# Design review: a minibinder against a lysozyme-like protein from Mytilus

The starting design was a 63-residue minibinder that laid a strand and a helix against a lysozyme-like protein from Mytilus, or possibly one domain of it. All structures and binding effects described here were computed, not measured.

Target sequence: MMCGSIATVFHNFITFLGIYFNTSQHYKACHKSFSRYQGIYSFKGISNTCLDCICDVESNCNKEIGCADDGGSDSCGPFQIKKVYWIDCYRPGNSYEECTKDYDCAKGCVQTYMNRYGGRKCGTTCEDYARMHNGGPRGCKKSATNAYWDKIKLAGCSRNS

Starting binder: MSDEYDVEVVVALPEYGIRLPLRLRRLSDGIWRVDVESPNDRDLDEIRDAVDDAVYAVLAKLQ

Backbone model:
Amino acid sequence: MMCGSIATVFHNFITFLGIYFNTSQHYKACHKSFSRYQGIYSFKGISNTCLDCICDVESNCNKEIGCADDGGSDSCGPFQIKKVYWIDCYRPGNSYEECTKDYDCAKGCVQTYMNRYGGRKCGTTCEDYARMHNGGPRGCKKSATNAYWDKIKLAGCSRNS
Amino acid sequence: MSDEYDVEVVVALPEYGIRLPLRLRRLSDGIWRVDVESPNDRDLDEIRDAVDDAVYAVLAKLQ
Repeated sequence: MMCGSIATVFHNFITFLGIYFNTSQHYKACHKSFSRYQGIYSFKGISNTCLDCICDVESNCNKEIGCADDGGSDSCGPFQIKKVYWIDCYRPGNSYEECTKDYDCAKGCVQTYMNRYGGRKCGTTCEDYARMHNGGPRGCKKSATNAYWDKIKLAGCSRNS
Repeated sequence: MSDEYDVEVVVALPEYGIRLPLRLRRLSDGIWRVDVESPNDRDLDEIRDAVDDAVYAVLAKLQ
């Protein structure tokens, strides 16, 4: 028996209002210890309203649209998704072209992509998501996506749609 | 009653050879409390980015 001291594990708990709370666990163990973490996570998925605006800007939400070459790589379907984007949403469906041309699969891919990268480099507003759709996981921080966001606003969305 | 969780899942982090039990409660729209238990003697602060990524992946599935 290689028993040691009582191990104490501390976790910090921070509420949305910034209220600070500590928790601790005390146990007698020589063979096993553990720690616990409590955290508050802010996460809101992309809304259907925001998805409709992106669909409109990309293709006038044309559910019959195929693939088009866009500067050396294809963009496919009503959301005009590139292959690297489809890979980043974990390759849904049977193939890139089949999924991105199917409205429901493409919409799910956009939702998955925004869930994967939202709340990290960018926030979780419609503006964040729209600019990420155009400019990648850090699109909200790129001036090159400003014009895209202007088109989304003209389509009827606002920052918090 | 107040310590209940809405979702309990175990996520694998194969790059660290561990499985993390997660317990999640929705506090309000877009806000969750998440409890993570460190298996064995693993210090969660050392792998915090991977833990956060796993939590966000679970939250995304709950949307």

The binder's third strand paired with a target strand. Backbone hydrogen bonds joined binder G30, in the preceding loop, and W32, V34, V36 and S38 to target F43, Y41, G39, Y37 and S35, respectively. The binder's helix covered target Y37, Y41 and F43 and reached target N115 and R120.

Below, residues belong to the binder unless marked as the target's. Each mutant was made from, and compared with, the best design so far, called the parent.

## The paired strand and its surroundings

The first mutant, G30->M, I31->T, V36->D and Y56->Q, looked like a worse binder than the parent in the prediction. V36 had rested against target Y37, and Y56 against target Y41, F43 and R120. Polar replacements may have spoiled that packing, but no reliable pose emerged and no single replacement could be blamed.

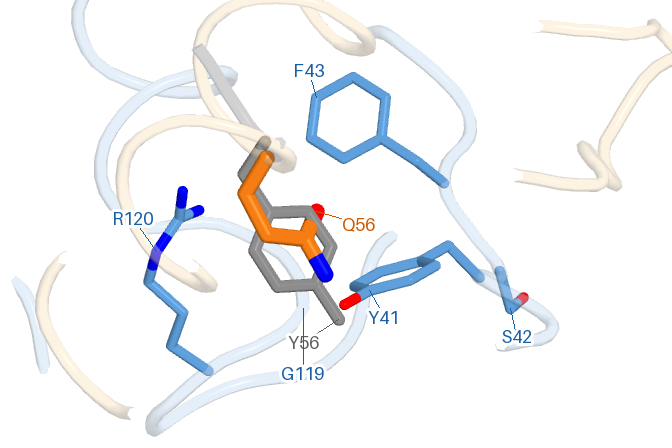
Y56->Q overlaid on the parent's pose near target Y41, F43 and R120, with the old side chain gray, the new one orange and target residues blue. Throughout, dashed lines are the polar contacts of just the one model drawn; the text counts only contacts that most of the models share.

The predicted effect of L27->F on affinity was detrimental. L27, on the second strand, had only grazed target I40. So slight a contact did not explain the loss, and the mutant's placement was uncertain.

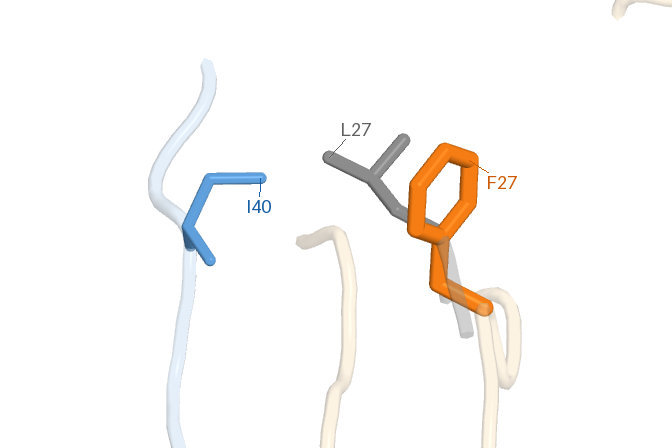
L27->F beside target I40.

According to the prediction, the mutant with I31->E, R48->L, V55->I and A60->I bound worse than the parent. I31 had lain against target S42, while on the helix R48 had hydrogen-bonded to target Y37, and V55 and A60 had touched target Y41 and N115. Leucine could not supply arginine's side-chain hydrogen bond, but without a dependable pose the cause stayed open.

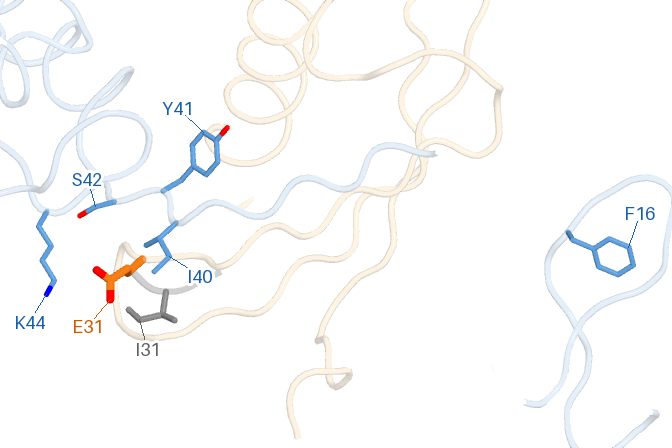
I31->E among target I40, Y41, S42 and K44.

Combining G30->A, V34->L, V36->I and Y56->K gave what looked like a weaker binder in the model. The strand valines had packed against target Y41 and Y37. Larger side chains may have crowded those rings, and lysine lacked the flat face of Y56, though the new contacts could not be established.

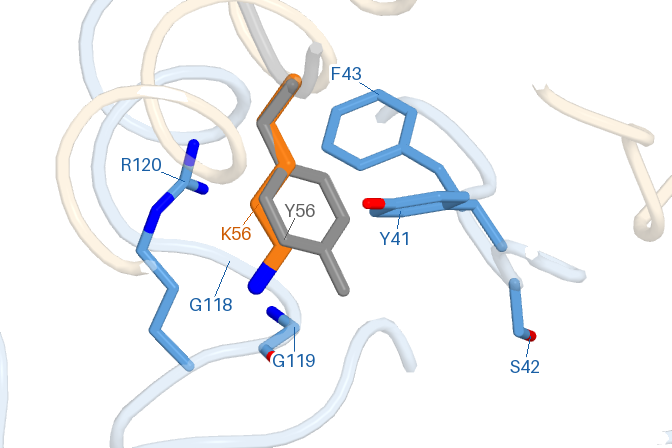
Y56->K overlaid on the parent's pose, with target Y41, F43, G119 and R120.

The computed effect of S38->T on affinity was beneficial. Threonine kept the backbone hydrogen bond to target S35, though not serine's packing there. Nearby, E37 gained a salt bridge to target R36, and N40 gained packing and a hydrogen bond with target S33. Threonine's branched side chain favors extended backbones and may have steadied the strand's end. This mutant became the parent.

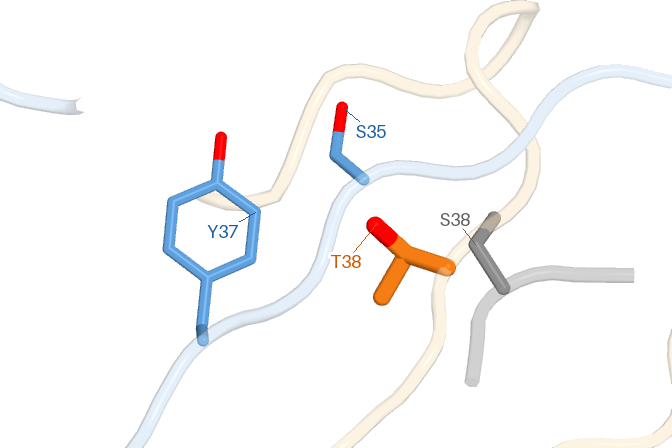
S38->T beside target S35 and Y37.

## Around target I40, Y41 and F43

The A60->R mutant was predicted to bind far worse than the parent. The small helix residue A60 had sat against target F43 and N115. Arginine yielded no trustworthy pose, plausibly because a long, charged side chain could not fit where a methyl group had.

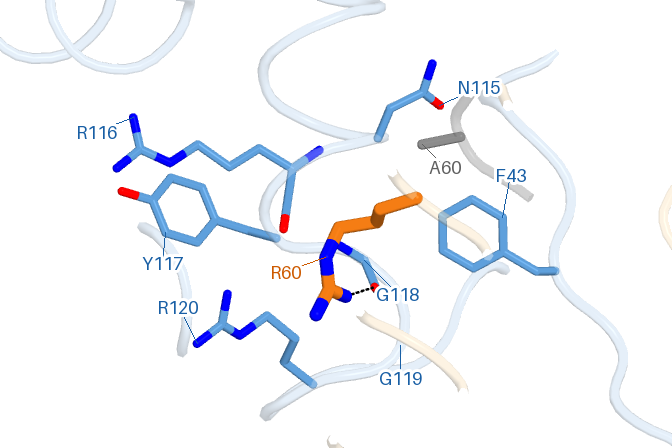
A60->R with target F43 and the target stretch from N115 to R120.

In the model, G30->L looked like a much worse binder than the parent. The loop glycine had made a backbone hydrogen bond with target F43, and the mutant could not be placed with confidence. A bulky hydrophobic group may have suited neither the turn nor its polar neighbors on the target.

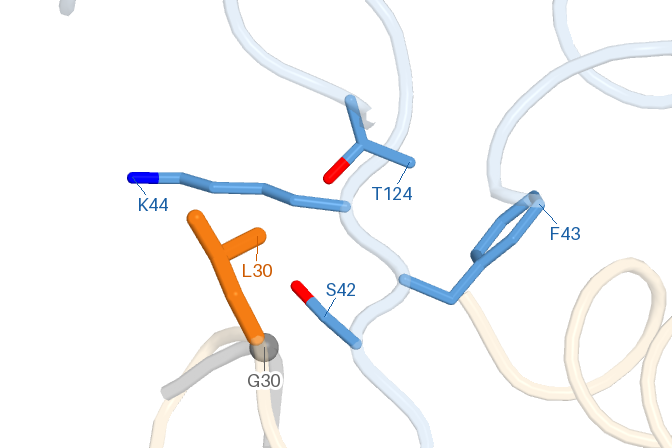
G30->L overlaid on the parent's pose, near target S42, F43, K44 and T124.

The expected effect of V34->T on affinity was detrimental. V34 had bonded through its backbone to target G39 and leaned on target Y41. No firm pose was found, but threonine is nearly valine's shape, so the likely cost was a hydroxyl in a spot suited to nonpolar packing.

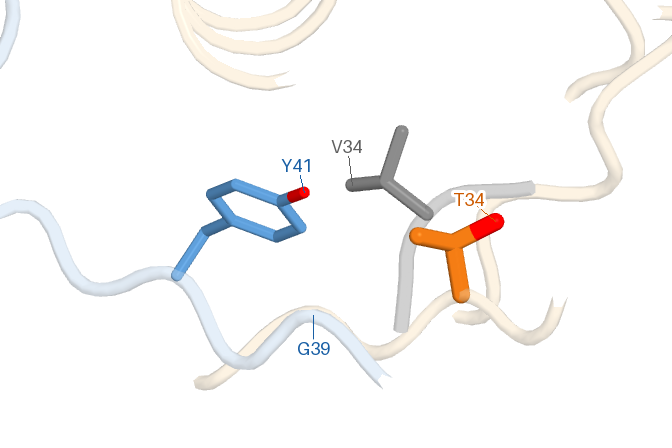
V34->T beside target G39 and Y41.

According to the prediction, R33->W bound far worse than the parent. R33 had stretched from the paired strand across target I40. A broad, rigid ring may have fitted less readily than a flexible chain, although the mutant's uncertain placement left the size of the loss unexplained.

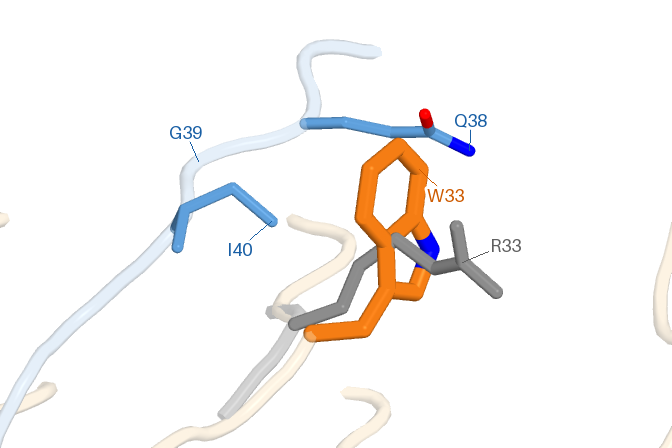
R33->W overlaid on the parent's pose, with target Q38, G39 and I40.

The mutant carrying D29->N, V36->Q, Y56->E and A60->N looked far weaker than the parent in the prediction. D29 had formed a salt bridge with target K44, and V36 had paired with target Y37. Y56 had touched target Y41, G119 and R120, and A60 target F43 and N115. Lost charge and lost packing could both have contributed; no convincing complex emerged to distinguish them.

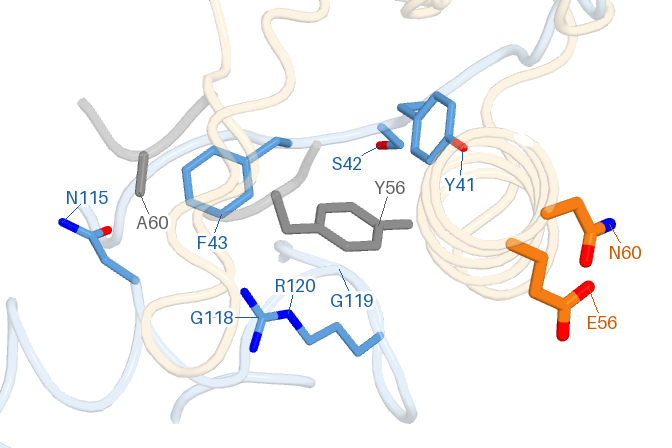
Y56->E and A60->N overlaid on the parent's pose, near target Y41, F43, N115 and R120.

The modelled effect of W32->M on affinity was unfavorable. W32 had met target Y41 through a backbone hydrogen bond, which methionine could in principle also make, yet the mutant had no reliable pose. The contacts did not explain this; the ring may have supported the binder's own fold.

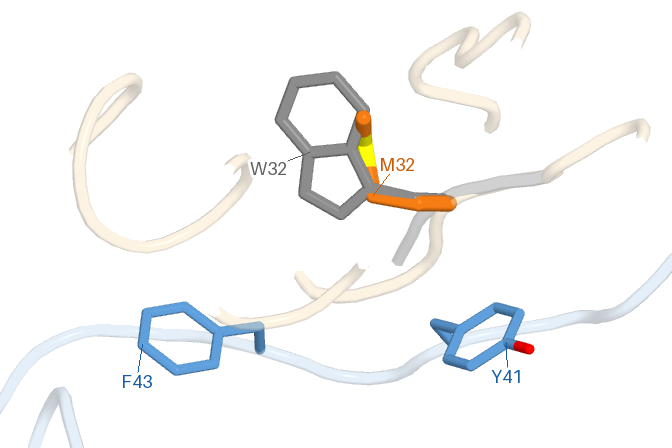
W32->M overlaid on the parent's pose, beside target Y41 and F43.

## The loop facing target K44

By the prediction, G30->D with L44->I bound better than the parent. D30 kept the backbone bond to target F43, added a backbone hydrogen bond to target S42 and packed against target K44, whose positive charge may have suited it. I31 lost its contact with target S42, while I44, on the helix, touched target Y37 as leucine had. Glycine was evidently not essential at position 30, though neither replacement was tested alone. Both were carried forward.

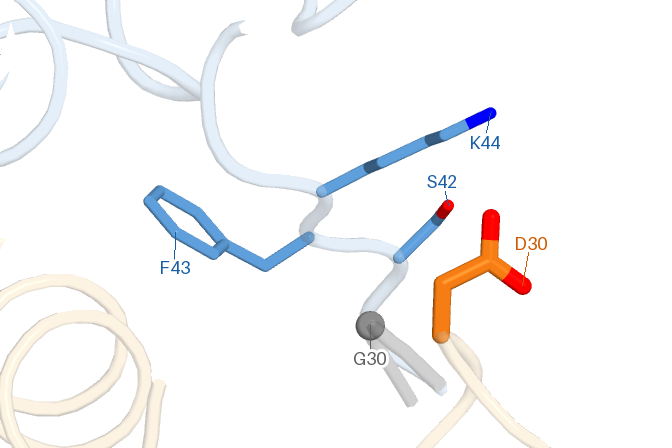
G30->D beside target S42, F43 and K44.

The D3->W and D30->S mutant looked like a poorer binder than the parent in the model. Position 3 made no lasting target contact in either form. S30 kept the contacts with target F43 and K44 but lost the bond to target S42, against which I31 packed again. Losing that bond or the negative charge may have mattered, as might an indirect effect of the tryptophan.

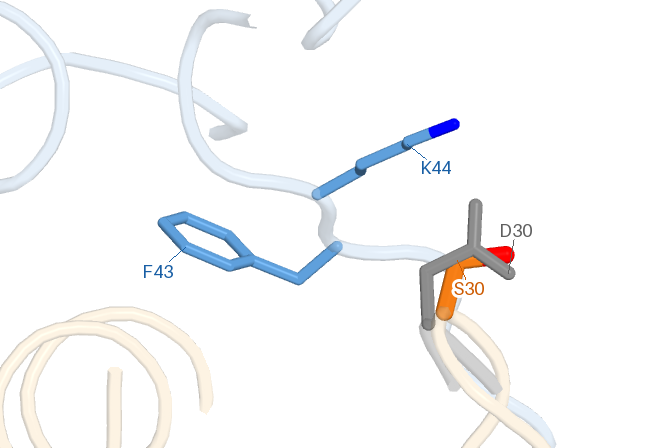
D30->S near target F43 and K44, with the parent overlaid on the mutant's pose.

## The helix face and the loop after the strand

The predicted effect of V55->T with L59->I on affinity was detrimental. T55 still touched target Y41, and I59 reached that ring as well as target F43. E37 gained packing with target F34, and Q63 a hydrogen bond to the backbone of target F43. These contacts did not account for the loss, though partly burying threonine's hydroxyl was a possible cost.

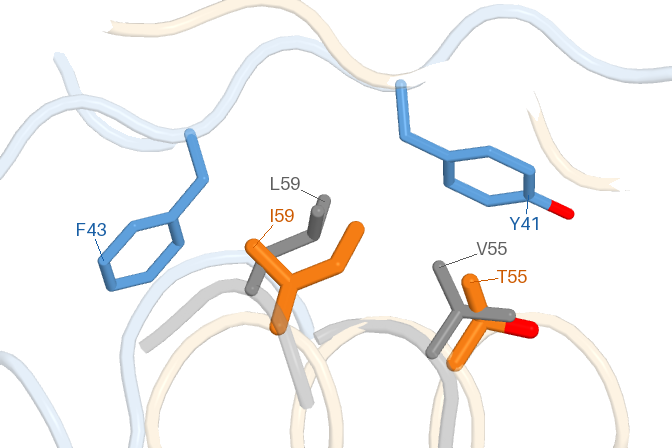
V55->T and L59->I beside target Y41 and F43.

The mutant with V36->T, D52->S, Y56->N and A60->I was computed to bind far worse than the parent. V36 had paired with target Y37, D52 had hydrogen-bonded to target Y41, and Y56 had packed against that same ring. Shortening the latter two while enlarging A60 beside target F43 may have unseated the helix, but the pose was too uncertain to tell.

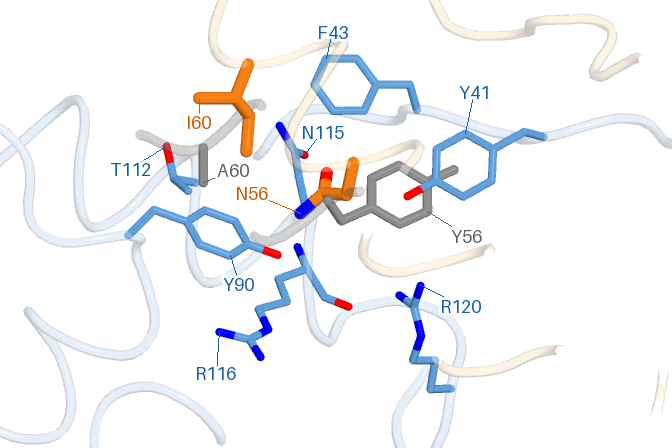
Y56->N and A60->I with target Y41, F43, Y90, N115 and R120.

With N40->D, V51->L, D52->A and L59->V, the binder looked much weaker than the parent in the prediction. D40 kept the loop's contacts with target S33 to S35, L51 reached target Y37, and V59 stayed on target F43. A52, however, lost the hydrogen bond to target Y41. The binder shifted, and Y56 no longer packed against target G119 and R120. New contacts with target F43 and Y90 apparently did not compensate.

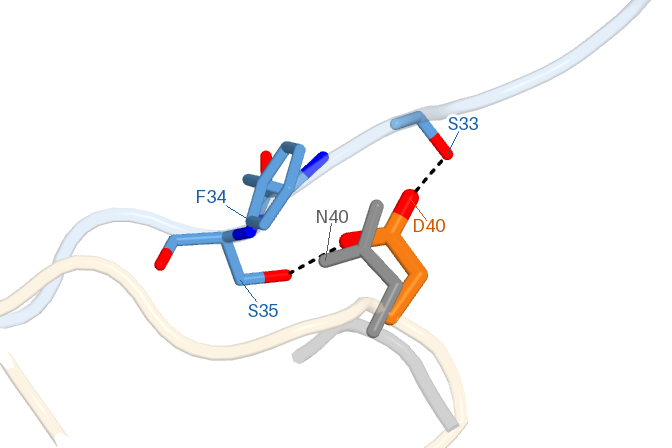
N40->D near target S33, F34 and S35, with the parent overlaid on the mutant's pose.

The expected effect of Y56->L on affinity was strongly detrimental. Tyrosine had packed against target Y41, G119 and R120 and hydrogen-bonded to the backbone of target G119. With leucine the binder moved, and the side chain met target Y90 and R116 instead. This lone replacement suggested that hydrophobicity was not enough, and that the ring, its hydroxyl or both held the helix in place.

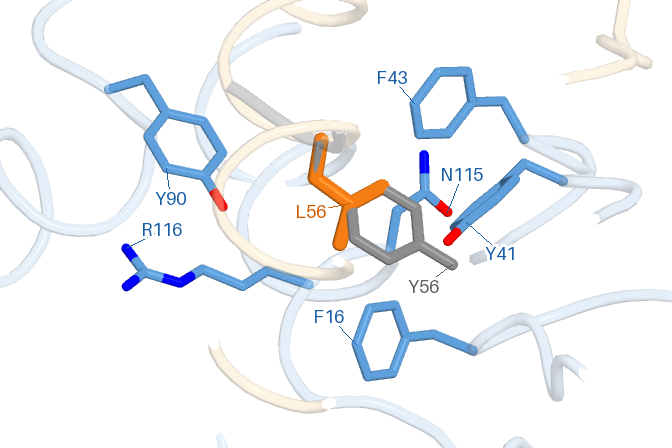
Y56->L with target Y41, F43, Y90 and R116, the parent overlaid on the mutant's pose.

According to the prediction, the mutant with P39->E, R48->K, V55->I and A57->S bound better than the parent. In the loop, E39 kept proline's contact with target F34 and added packing and a salt bridge with target K32. K48 settled against target Y37, where R48 had by then lost steady contact, and I55 stayed on target Y41. S57 hydrogen-bonded to target R120, which alanine had only brushed.

Elsewhere, D53 formed a salt bridge with target R120 and I44 reached target S35 and R36, while T38 and N40 gave up some packing. Better pairing with the target's basic residues plausibly helped, but no replacement was isolated. All four were carried forward.

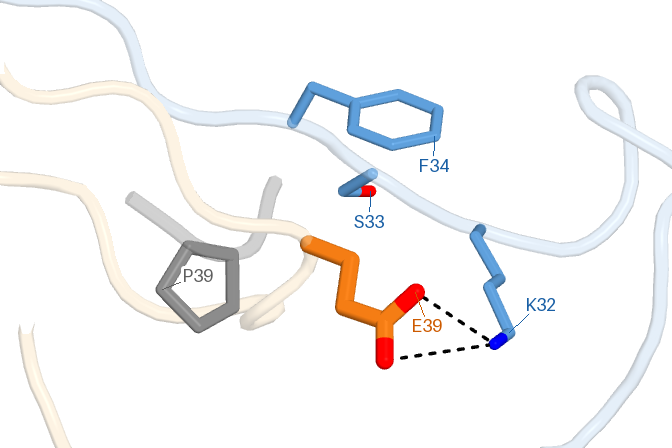
P39->E near target K32, S33 and F34, with the parent overlaid on the mutant's pose.

## The strand face over target Q38 and I40

The E4->D and R33->D mutant looked like neither a better nor a worse binder than the parent in the model. Position 4 had no steady contact before or after. D33 still touched target I40 and gained a hydrogen bond to target Q38. D35 left target Q38 for a salt bridge with target R36, which I44 ceased to touch. The exchanges seemed to cancel, and the parent was retained.

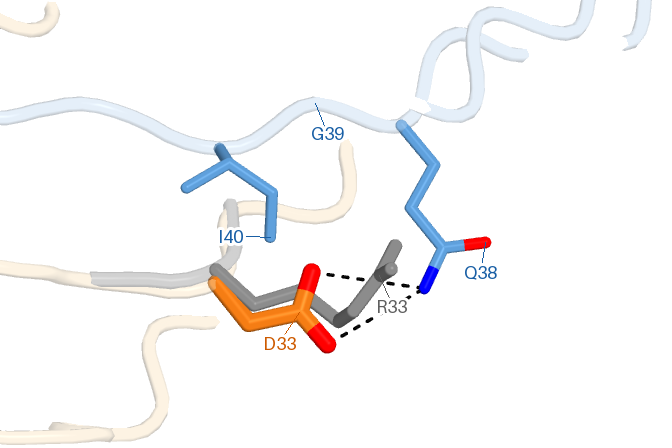
R33->D near target Q38, G39 and I40, with the parent overlaid on the mutant's pose.

## The whole interface

The best design carried G30->D, S38->T, P39->E, L44->I, R48->K, V55->I and A57->S. It was predicted to bind far better than the start, and its interface was modelled with confidence.

Final binder: MSDEYDVEVVVALPEYGIRLPLRLRRLSDDIWRVDVETENDRDIDEIKDAVDDAIYSVLAKLQ

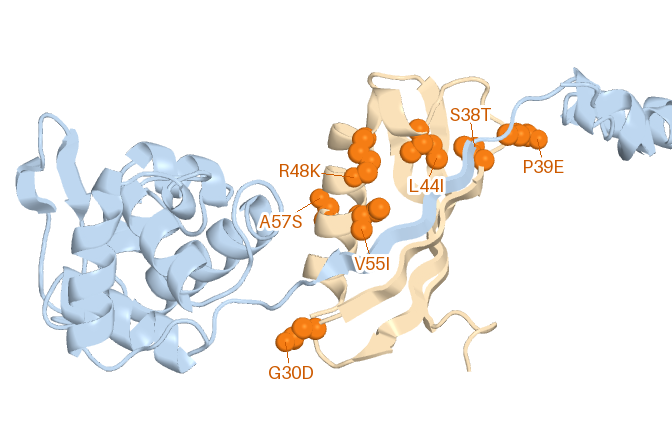
The final complex, with the target pale blue, the binder pale orange and side chains that differ from the start as orange spheres.

The predictions favored backbone pairing along target S35 to F43 through binder positions 30, 32, 34, 36 and 38. Single replacements supported tryptophan over methionine at 32, valine over threonine at 34 and threonine over serine at 38. Valine remained at 36, where alternatives were tried only in combinations.

On the helix, the predictions favored tyrosine at 56, between target Y41 and the target loop at G119 and R120, and a small residue at 60. The best design also kept D52 bonded to target Y41, with nonpolar side chains at 44, 55 and 59 over the target's aromatic rings. Around this core it placed acidic or polar groups near basic ones: D30 by target K44, E39 by target K32, and D53 and S57 by target R120. Support for those pairings came only from combined replacements.

The clearest things to avoid, by the predictions, were leucine at 30 or 56, tryptophan at 33 and arginine at 60, each of which alone caused a large computed loss in binding.